# Designing a nanobody against an HNH/ENDO VII family nuclease

The target was an HNH/ENDO VII family nuclease from Gammaproteobacteria, possibly a single domain of it.

Target sequence: MPYLVKPLTPGTRFYVSSSGDTLDAKAFSRNSDFRVGVRDSVWADAVDANTGLVSDPLSGVVMDSTQPWDMGHRPGMEYWKERDSAINRWLDNRDVMTRKQFLDRMNDPSRYRPELPSSNRSHRGEDISNEFWK

Starting nanobody, numbered sequentially along the chain: EVQLVESGGGLVQPGGSLRLSCAASGFTFSSNRMAWFRQAPGKEREFVAESYGDRLLGYGASVVGRFTMSRDDSKNTVYLQMNSLRAEDTAVYYCAAPVRLSSGTFPVYWGQGTLVTVSS

Predicted complex (target, then binder):
Amino acid sequence: MPYLVKPLTPGTRFYVSSSGDTLDAKAFSRNSDFRVGVRDSVWADAVDANTGLVSDPLSGVVMDSTQPWDMGHRPGMEYWKERDSAINRWLDNRDVMTRKQFLDRMNDPSRYRPELPSSNRSHRGEDISNEFWK
Amino acid sequence: EVQLVESGGGLVQPGGSLRLSCAASGFTFSSNRMAWFRQAPGKEREFVAESYGDRLLGYGASVVGRFTMSRDDSKNTVYLQMNSLRAEDTAVYYCAAPVRLSSGTFPVYWGQGTLVTVSS
Repeated sequence: MPYLVKPLTPGTRFYVSSSGDTLDAKAFSRNSDFRVGVRDSVWADAVDANTGLVSDPLSGVVMDSTQPWDMGHRPGMEYWKERDSAINRWLDNRDVMTRKQFLDRMNDPSRYRPELPSSNRSHRGEDISNEFWK
Repeated sequence: EVQLVESGGGLVQPGGSLRLSCAASGFTFSSNRMAWFRQAPGKEREFVAESYGDRLLGYGASVVGRFTMSRDDSKNTVYLQMNSLRAEDTAVYYCAAPVRLSSGTFPVYWGQGTLVTVSS
């Protein structure tokens, strides 16, 4: 069976609370690309003040910005945790996030660190459970 | 072995109601995400409803307000109560579940489907 799940479009899917309130599910979906400058800021913030180098946090291997590298989430700042937090705020009607606030948070350079693609892939199994329905 | 078995499909008049069931086995059902999809002839499979644990329900725009998903963890079963049925609801309805395997893979399992026909 094909597993084609369409990208989330506004007005096509809604979360519904136990009280019957609805939320367009697009509100907490991620975009495919980071905003201009976010990747550069993540690299710059990772430069070690003593050595001038960027190293992969898992392997310790020195990285080269001209070679492939990934926007790794810092521990505890994974997309699925942020989405679940936003949904729970809405369900509890407490500190409810707007779409803009959510995207601003997802584009905050301080939430990321450069990782080698191989290191980023080693985290994949822990994060993928919440990506199914996009 | 993960299995999902839908039942409850049939022929119903416009404005009528049906309740579909999906019996699940072979995985920890409690709090696992469960979903309903449908596919009409010649069309792509369409999201209908989802349940993620006991707090979150999601619906497609074409069914919100008319369909209600529920679950009974004691029976490892999800339901789809379909009210105010329209001809456009005619489709094969599928139950689906993403299940994390011990291998680290996270496939989606599908039932065989149950046919719903809404016809005057």

All structures and effects on binding described here were computed, not measured.

## The binding loops at the target surface

The first mutant carried Y52F, in CDR2, where the tyrosine only grazed target D84. It came out behind the starting design in the prediction, so that design remained the baseline. The mutant could not be placed with confidence, leaving the role of the lost hydroxyl unclear.

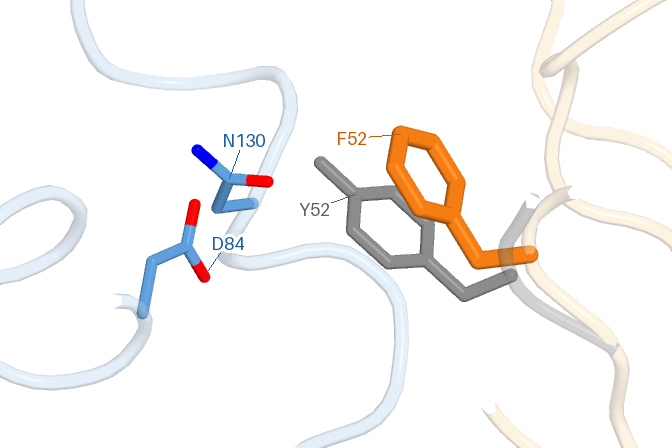
Y52F is overlaid on the earlier pose near target D84 and N130, with the old side chain gray, the new one orange and target residues blue. Dashes in these pictures mark polar contacts in a single prediction; some don't hold up in repeat predictions, and the text doesn't count them.

Y59V/F106Y changed two loops. In CDR2, Y59 formed a backbone hydrogen bond with target F14 and lay against target V16; in CDR3, F106 touched target I128 and S129. The pair was predicted to weaken binding. No reliable pose emerged, and the effects of the two mutations could not be separated.

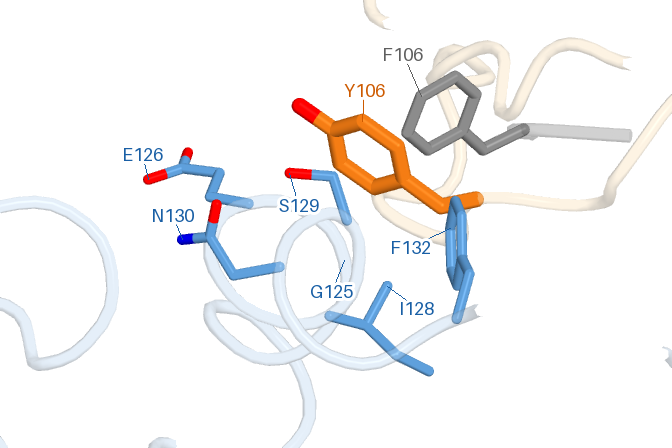
F106Y is shown with target I128, S129 and F132.

R33N removed a CDR1 arginine that rested on target W133, close to the like charge of target R83. By the model, this mutant was less likely to bind. Relieving repulsion might have been expected to help, and without a dependable pose the result went unexplained.

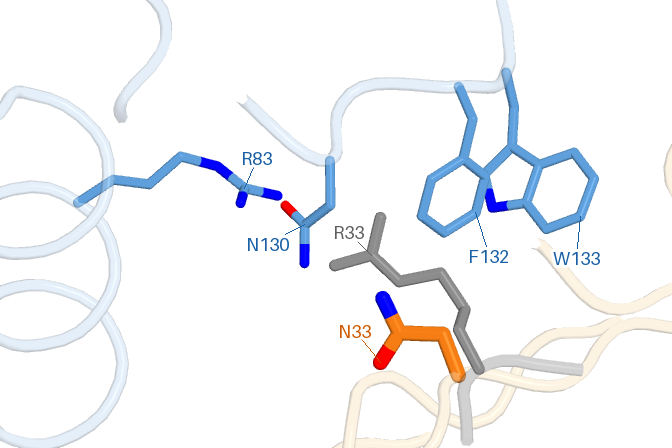
R33N is shown with target R83, F132 and W133.

## CDR2, the target strand and target W133

G58V added a side chain where a CDR2 glycine had scarcely reached F14 and Y15 on a target strand. It was predicted to strengthen binding and became the baseline. The valine packed against target R13 and Y15, probably filling space that glycine had left empty. The pose shifted, bringing binder L56, F106 and V108 against target D84, F132 and W133, respectively, while binder L57 lost its backbone hydrogen bond to target V16.

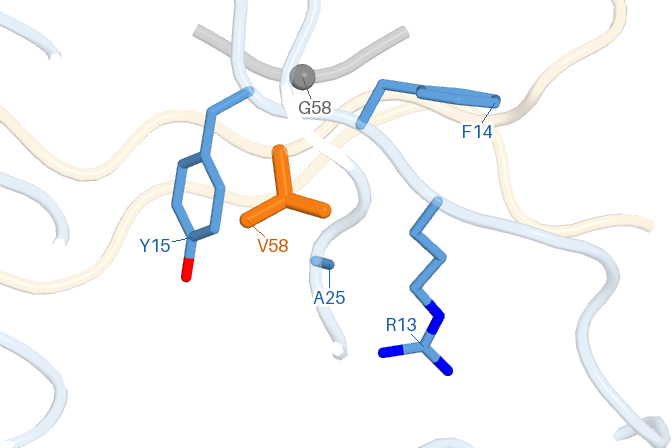
G58V is shown with target R13, F14 and Y15.

In E50V/Y59W, valine replaced a CDR2 glutamate that both touched and hydrogen-bonded to target W133, and tryptophan replaced the tyrosine beside target F14 and V16. The mutant came out far behind in the prediction and had no trustworthy pose. The lost hydrogen bond, crowding at the strand, or both could have been responsible.

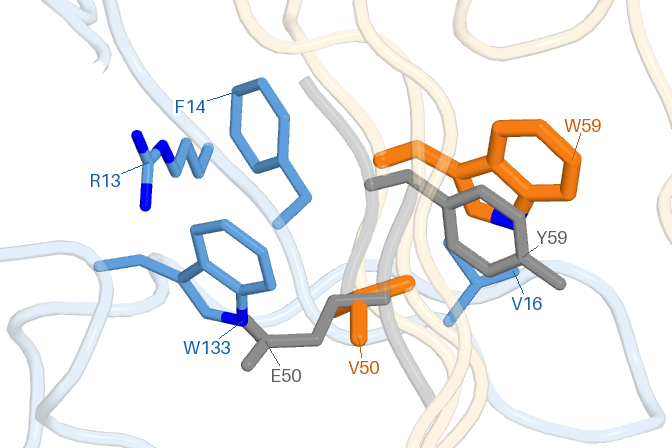
E50V/Y59W is shown with target R13, F14, V16 and W133.

E50Y changed only the glutamate bonded to target W133. This mutant was predicted to bind worse. Tyrosine still lay against the tryptophan but made no hydrogen bond to it. In the shifted pose, binder L57 regained its backbone bond and F37 reached target F132, while binder L56, A96 and P98 lost contact with target D84, W133 and F132, respectively. The bulkier ring may have disturbed the surrounding fit.

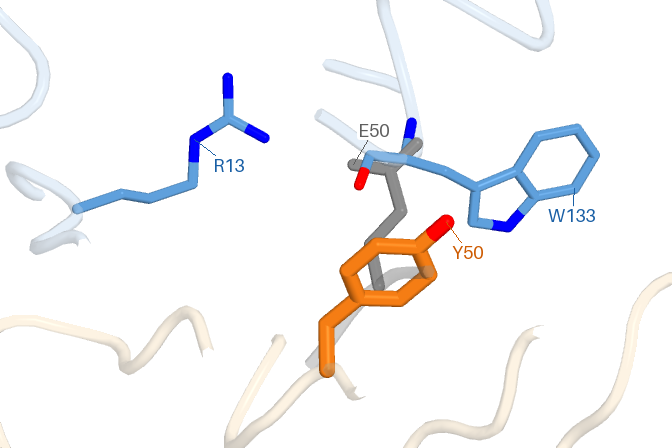
E50Y is shown with target R13 and W133.

## CDR3 and CDR1 around target F132

F106Y, now on its own, added a hydroxyl to a ring that rested on target F132. Predicted binding was essentially unchanged, and the baseline stood. Tyrosine kept that contact and also reached target I128, apparently to little effect.

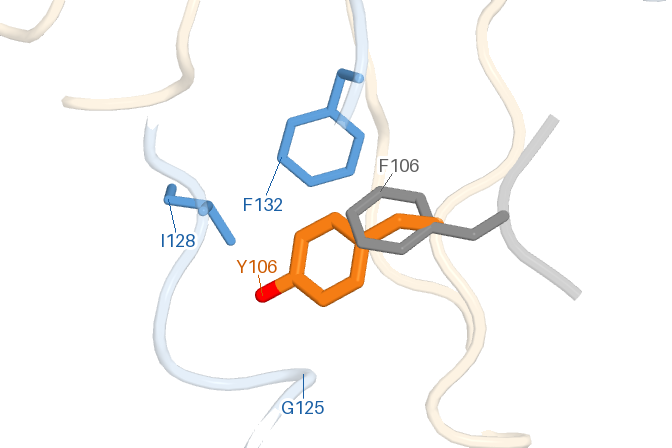
F106Y is shown with target G125, I128 and F132.

P98V replaced a CDR3 proline lying against target F132 and W133. The mutant came out level in the prediction and was not kept. Valine touched the same rings, suggesting that either small nonpolar residue could serve.

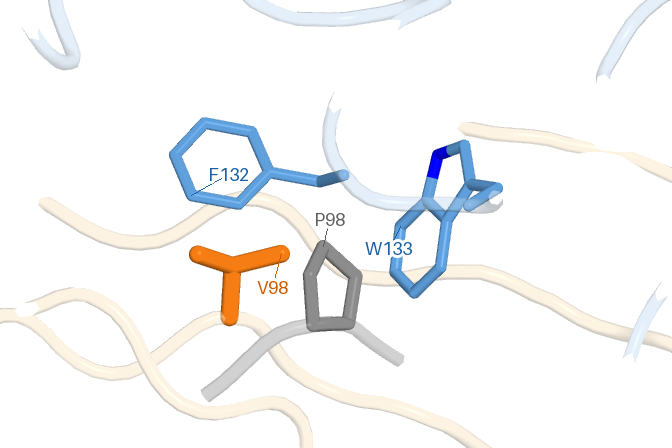
P98V is shown with target F132 and W133.

R33T shortened the CDR1 arginine, which in this baseline touched target S129 and W133 and hydrogen-bonded to the serine's backbone and side chain. The model found the mutant about as likely to bind. Threonine only brushed target F132 and W133, so the arginine's bonds probably brought little net benefit.

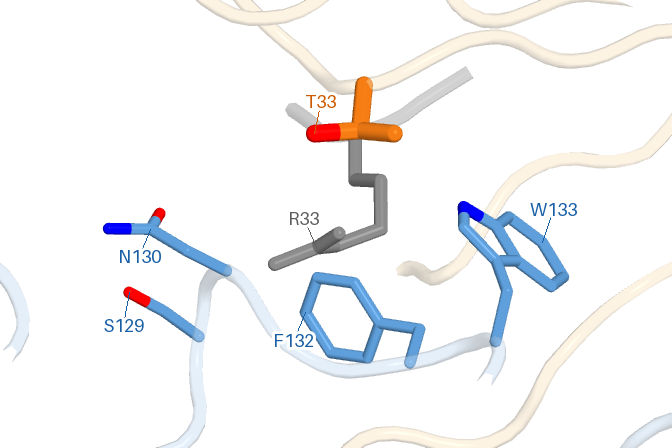
R33T is shown with target S129, F132 and W133.

R33F put an aromatic ring in place of the same arginine beside target S129 and W133. Predicted binding again held steady, and arginine stayed in the baseline. Phenylalanine lay against target S129, while binder L56 lost contact with target Y15. In this background, position 33 seemed to tolerate quite different side chains.

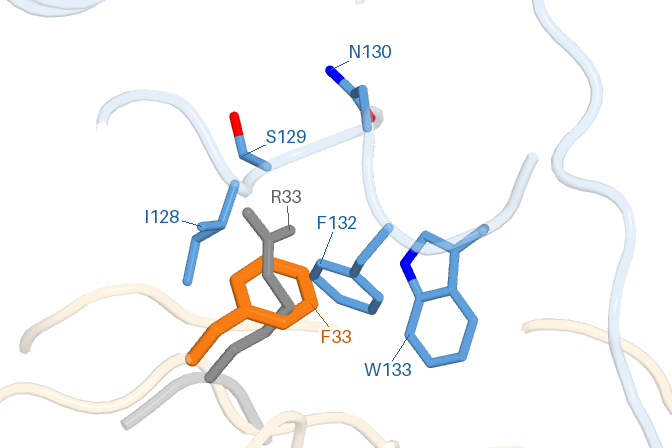
R33F is shown with target S129, N130, F132 and W133.

## CDR2 between the target strand and helix

V58W enlarged the valine seated against target R13 and Y15. It was predicted to weaken binding greatly, and the model could not settle on a pose. Together with the glycine result, this suggested a space that suited a compact side chain but could not hold an indole ring.

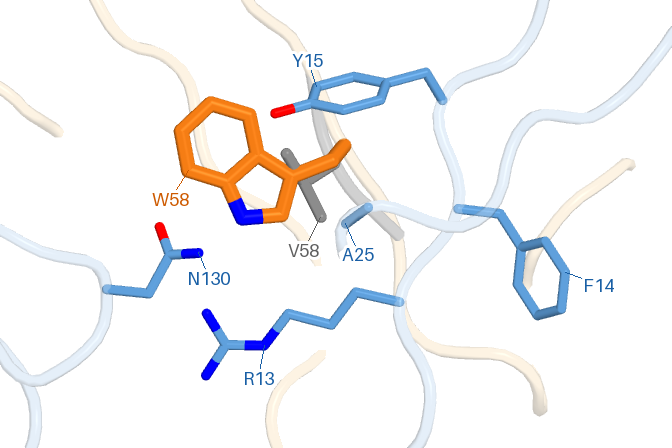
V58W is shown with target R13, F14 and Y15.

L57H replaced a leucine at the fringe of target F14, Y15 and V16. The mutant came out ahead in the prediction, and L57H joined G58V in the baseline. Histidine only skimmed target F14 and Y15, and binder R33 lost contact with target W133. These contacts did not explain the gain.

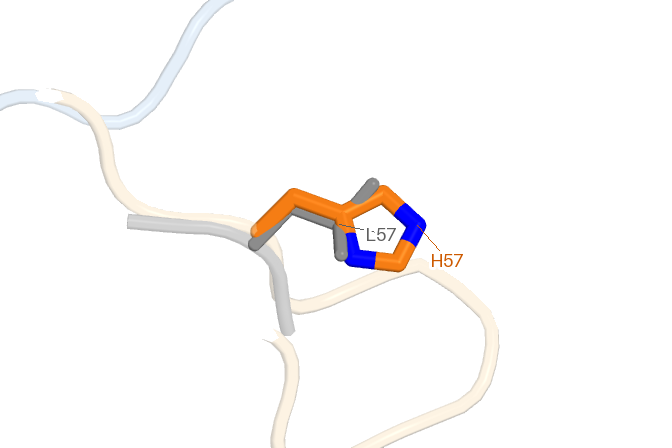
L57H is shown with no target residue near enough to be drawn.

R33N/L56I altered the arginine, by then against target N130 and F132, and a leucine that bridged target Y15 on the strand and D84 and I87 on a helix. The pair was predicted to bind better, and both mutations were carried forward. Asparagine made no lasting target contact, whereas isoleucine kept the leucine's partners. As the pose shifted, binder Y52 settled against target R83 and I87, and binder F106 left target F132. Closer packing along the helix may have helped, but neither mutation could be credited alone. R33N by itself had come out behind, though in the starting design.

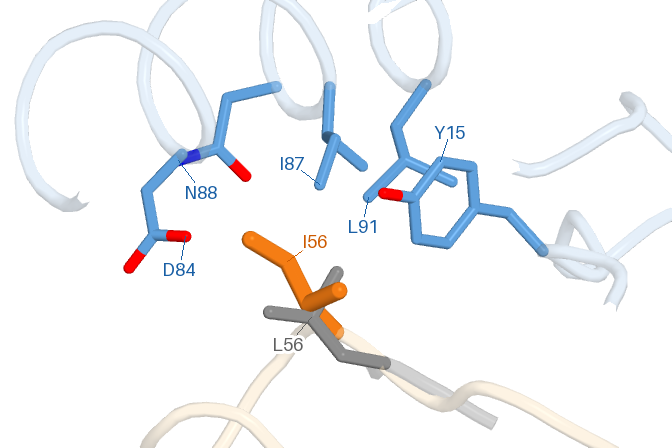
L56I is shown with target Y15, D84 and I87.

R55N replaced a CDR2 arginine that formed a salt bridge with target D92, hydrogen-bonded to target N88 and lay along target L91. The mutation was predicted to weaken binding. Asparagine hardly reached N88 and L91, and the pose moved, separating binder A61 from its packing contact with target T12. The short, neutral side chain probably lacked the reach and charge that this helix favored.

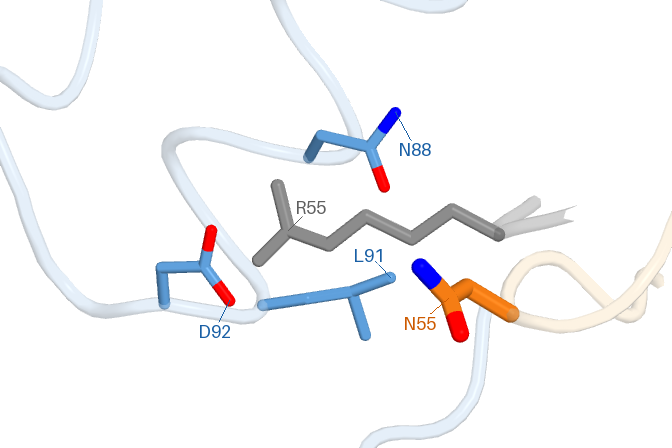
R55N is shown with target N88, L91 and D92.

## The interface rim and the helix face

H57F exchanged the histidine that lightly touched target F14, Y15 and V16. The prediction showed no clear difference, so histidine stayed. Phenylalanine was just as peripheral, although binder Y52 gained contact with target Y15. Histidine's earlier advantage over leucine was therefore unlikely to have come from polarity alone.

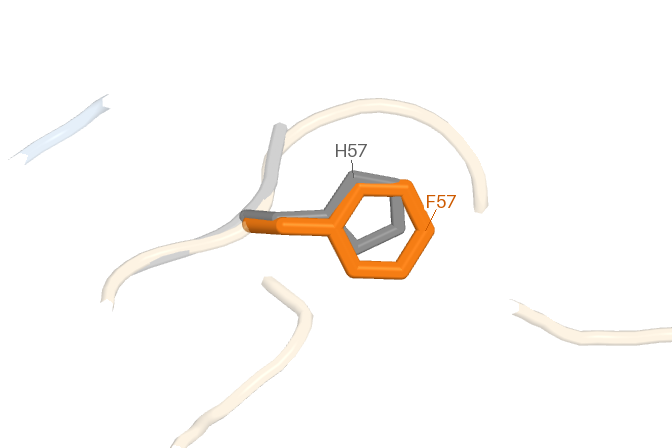
H57F is shown with no target residue within drawing distance.

F106S removed the CDR3 ring, which now rested on target R124. The mutant was predicted to bind about equally well and was not adopted. Serine had no persistent target contact, implying that the ring contributed little in this pose.

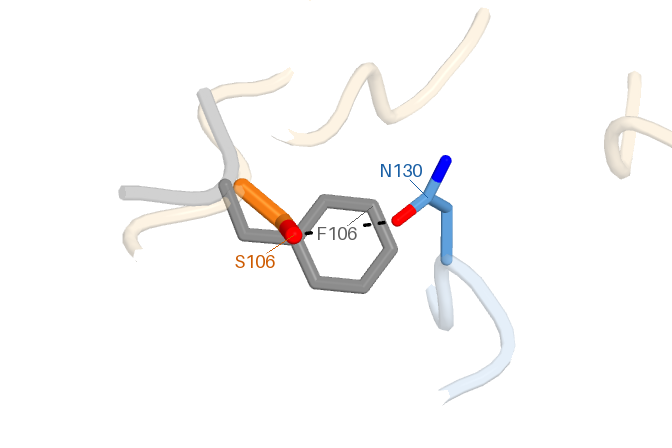
F106S is shown near target N130, with the old binder overlaid on the new pose.

R55M/I56N changed both the arginine that engaged target N88, L91 and D92 and the isoleucine against target Y15, D84 and I87. By the model, this mutant was far less likely to bind. Methionine held no stable contact, and asparagine retained only target Y15. In the altered pose, binder Y52 left target R83 and I87, while binder F106 returned to target F132. Loss of the hold on the helix was the likely cause, though each mutation's share was unknown.

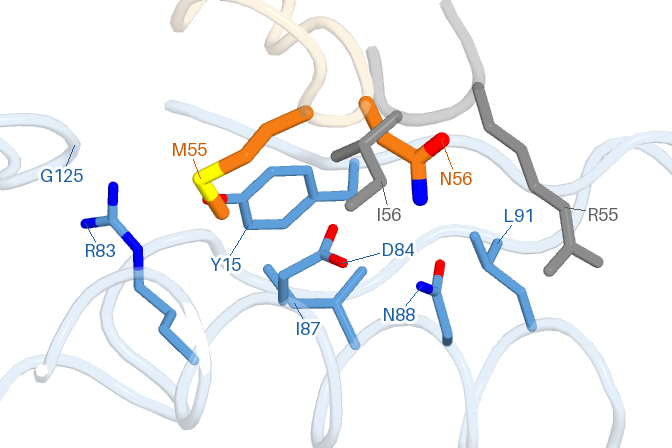
R55M/I56N is shown with target Y15, D84, I87, N88 and L91.

## The interface as a whole

The best design carried R33N/L56I/L57H/G58V. It came out far ahead of the starting nanobody in the prediction, and its interface was modelled with moderate confidence.

Final sequence: EVQLVESGGGLVQPGGSLRLSCAASGFTFSSNNMAWFRQAPGKEREFVAESYGDRIHVYGASVVGRFTMSRDDSKNTVYLQMNSLRAEDTAVYYCAAPVRLSSGTFPVYWGQGTLVTVSS

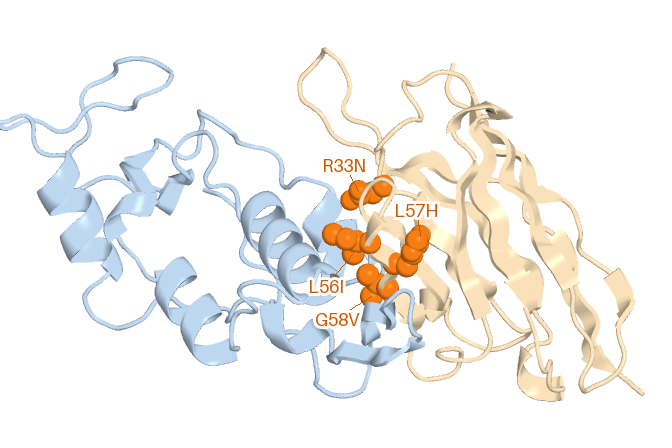
The final complex is shown with the target pale blue, the binder pale orange and the side chains that differ from the start as orange spheres.

The predictions favored a binder whose CDR2 spanned the target's strand and helix. On the strand, this meant a compact nonpolar residue at binder position 58 against target Y15, alongside backbone hydrogen bonds from binder Y59 and A61 to target F14 and T12. On the helix, it meant a long, positive side chain at 55 for target N88 and D92, a branched hydrophobic one at 56 between target Y15 and I87, and tyrosine at 52 against target R83 and I87. Nonpolar binder residues F37, A96 and V108 covered target W133, although they were never mutated.

Binder positions 98 and 106 tolerated the single mutations tried, position 33 depended on its background, and position 57 did comparably with histidine or phenylalanine. The predictions argued against glycine or tryptophan at 58, tyrosine in place of E50, removal of the Y52 hydroxyl and loss of the arginine at 55, especially together with a polar residue at 56.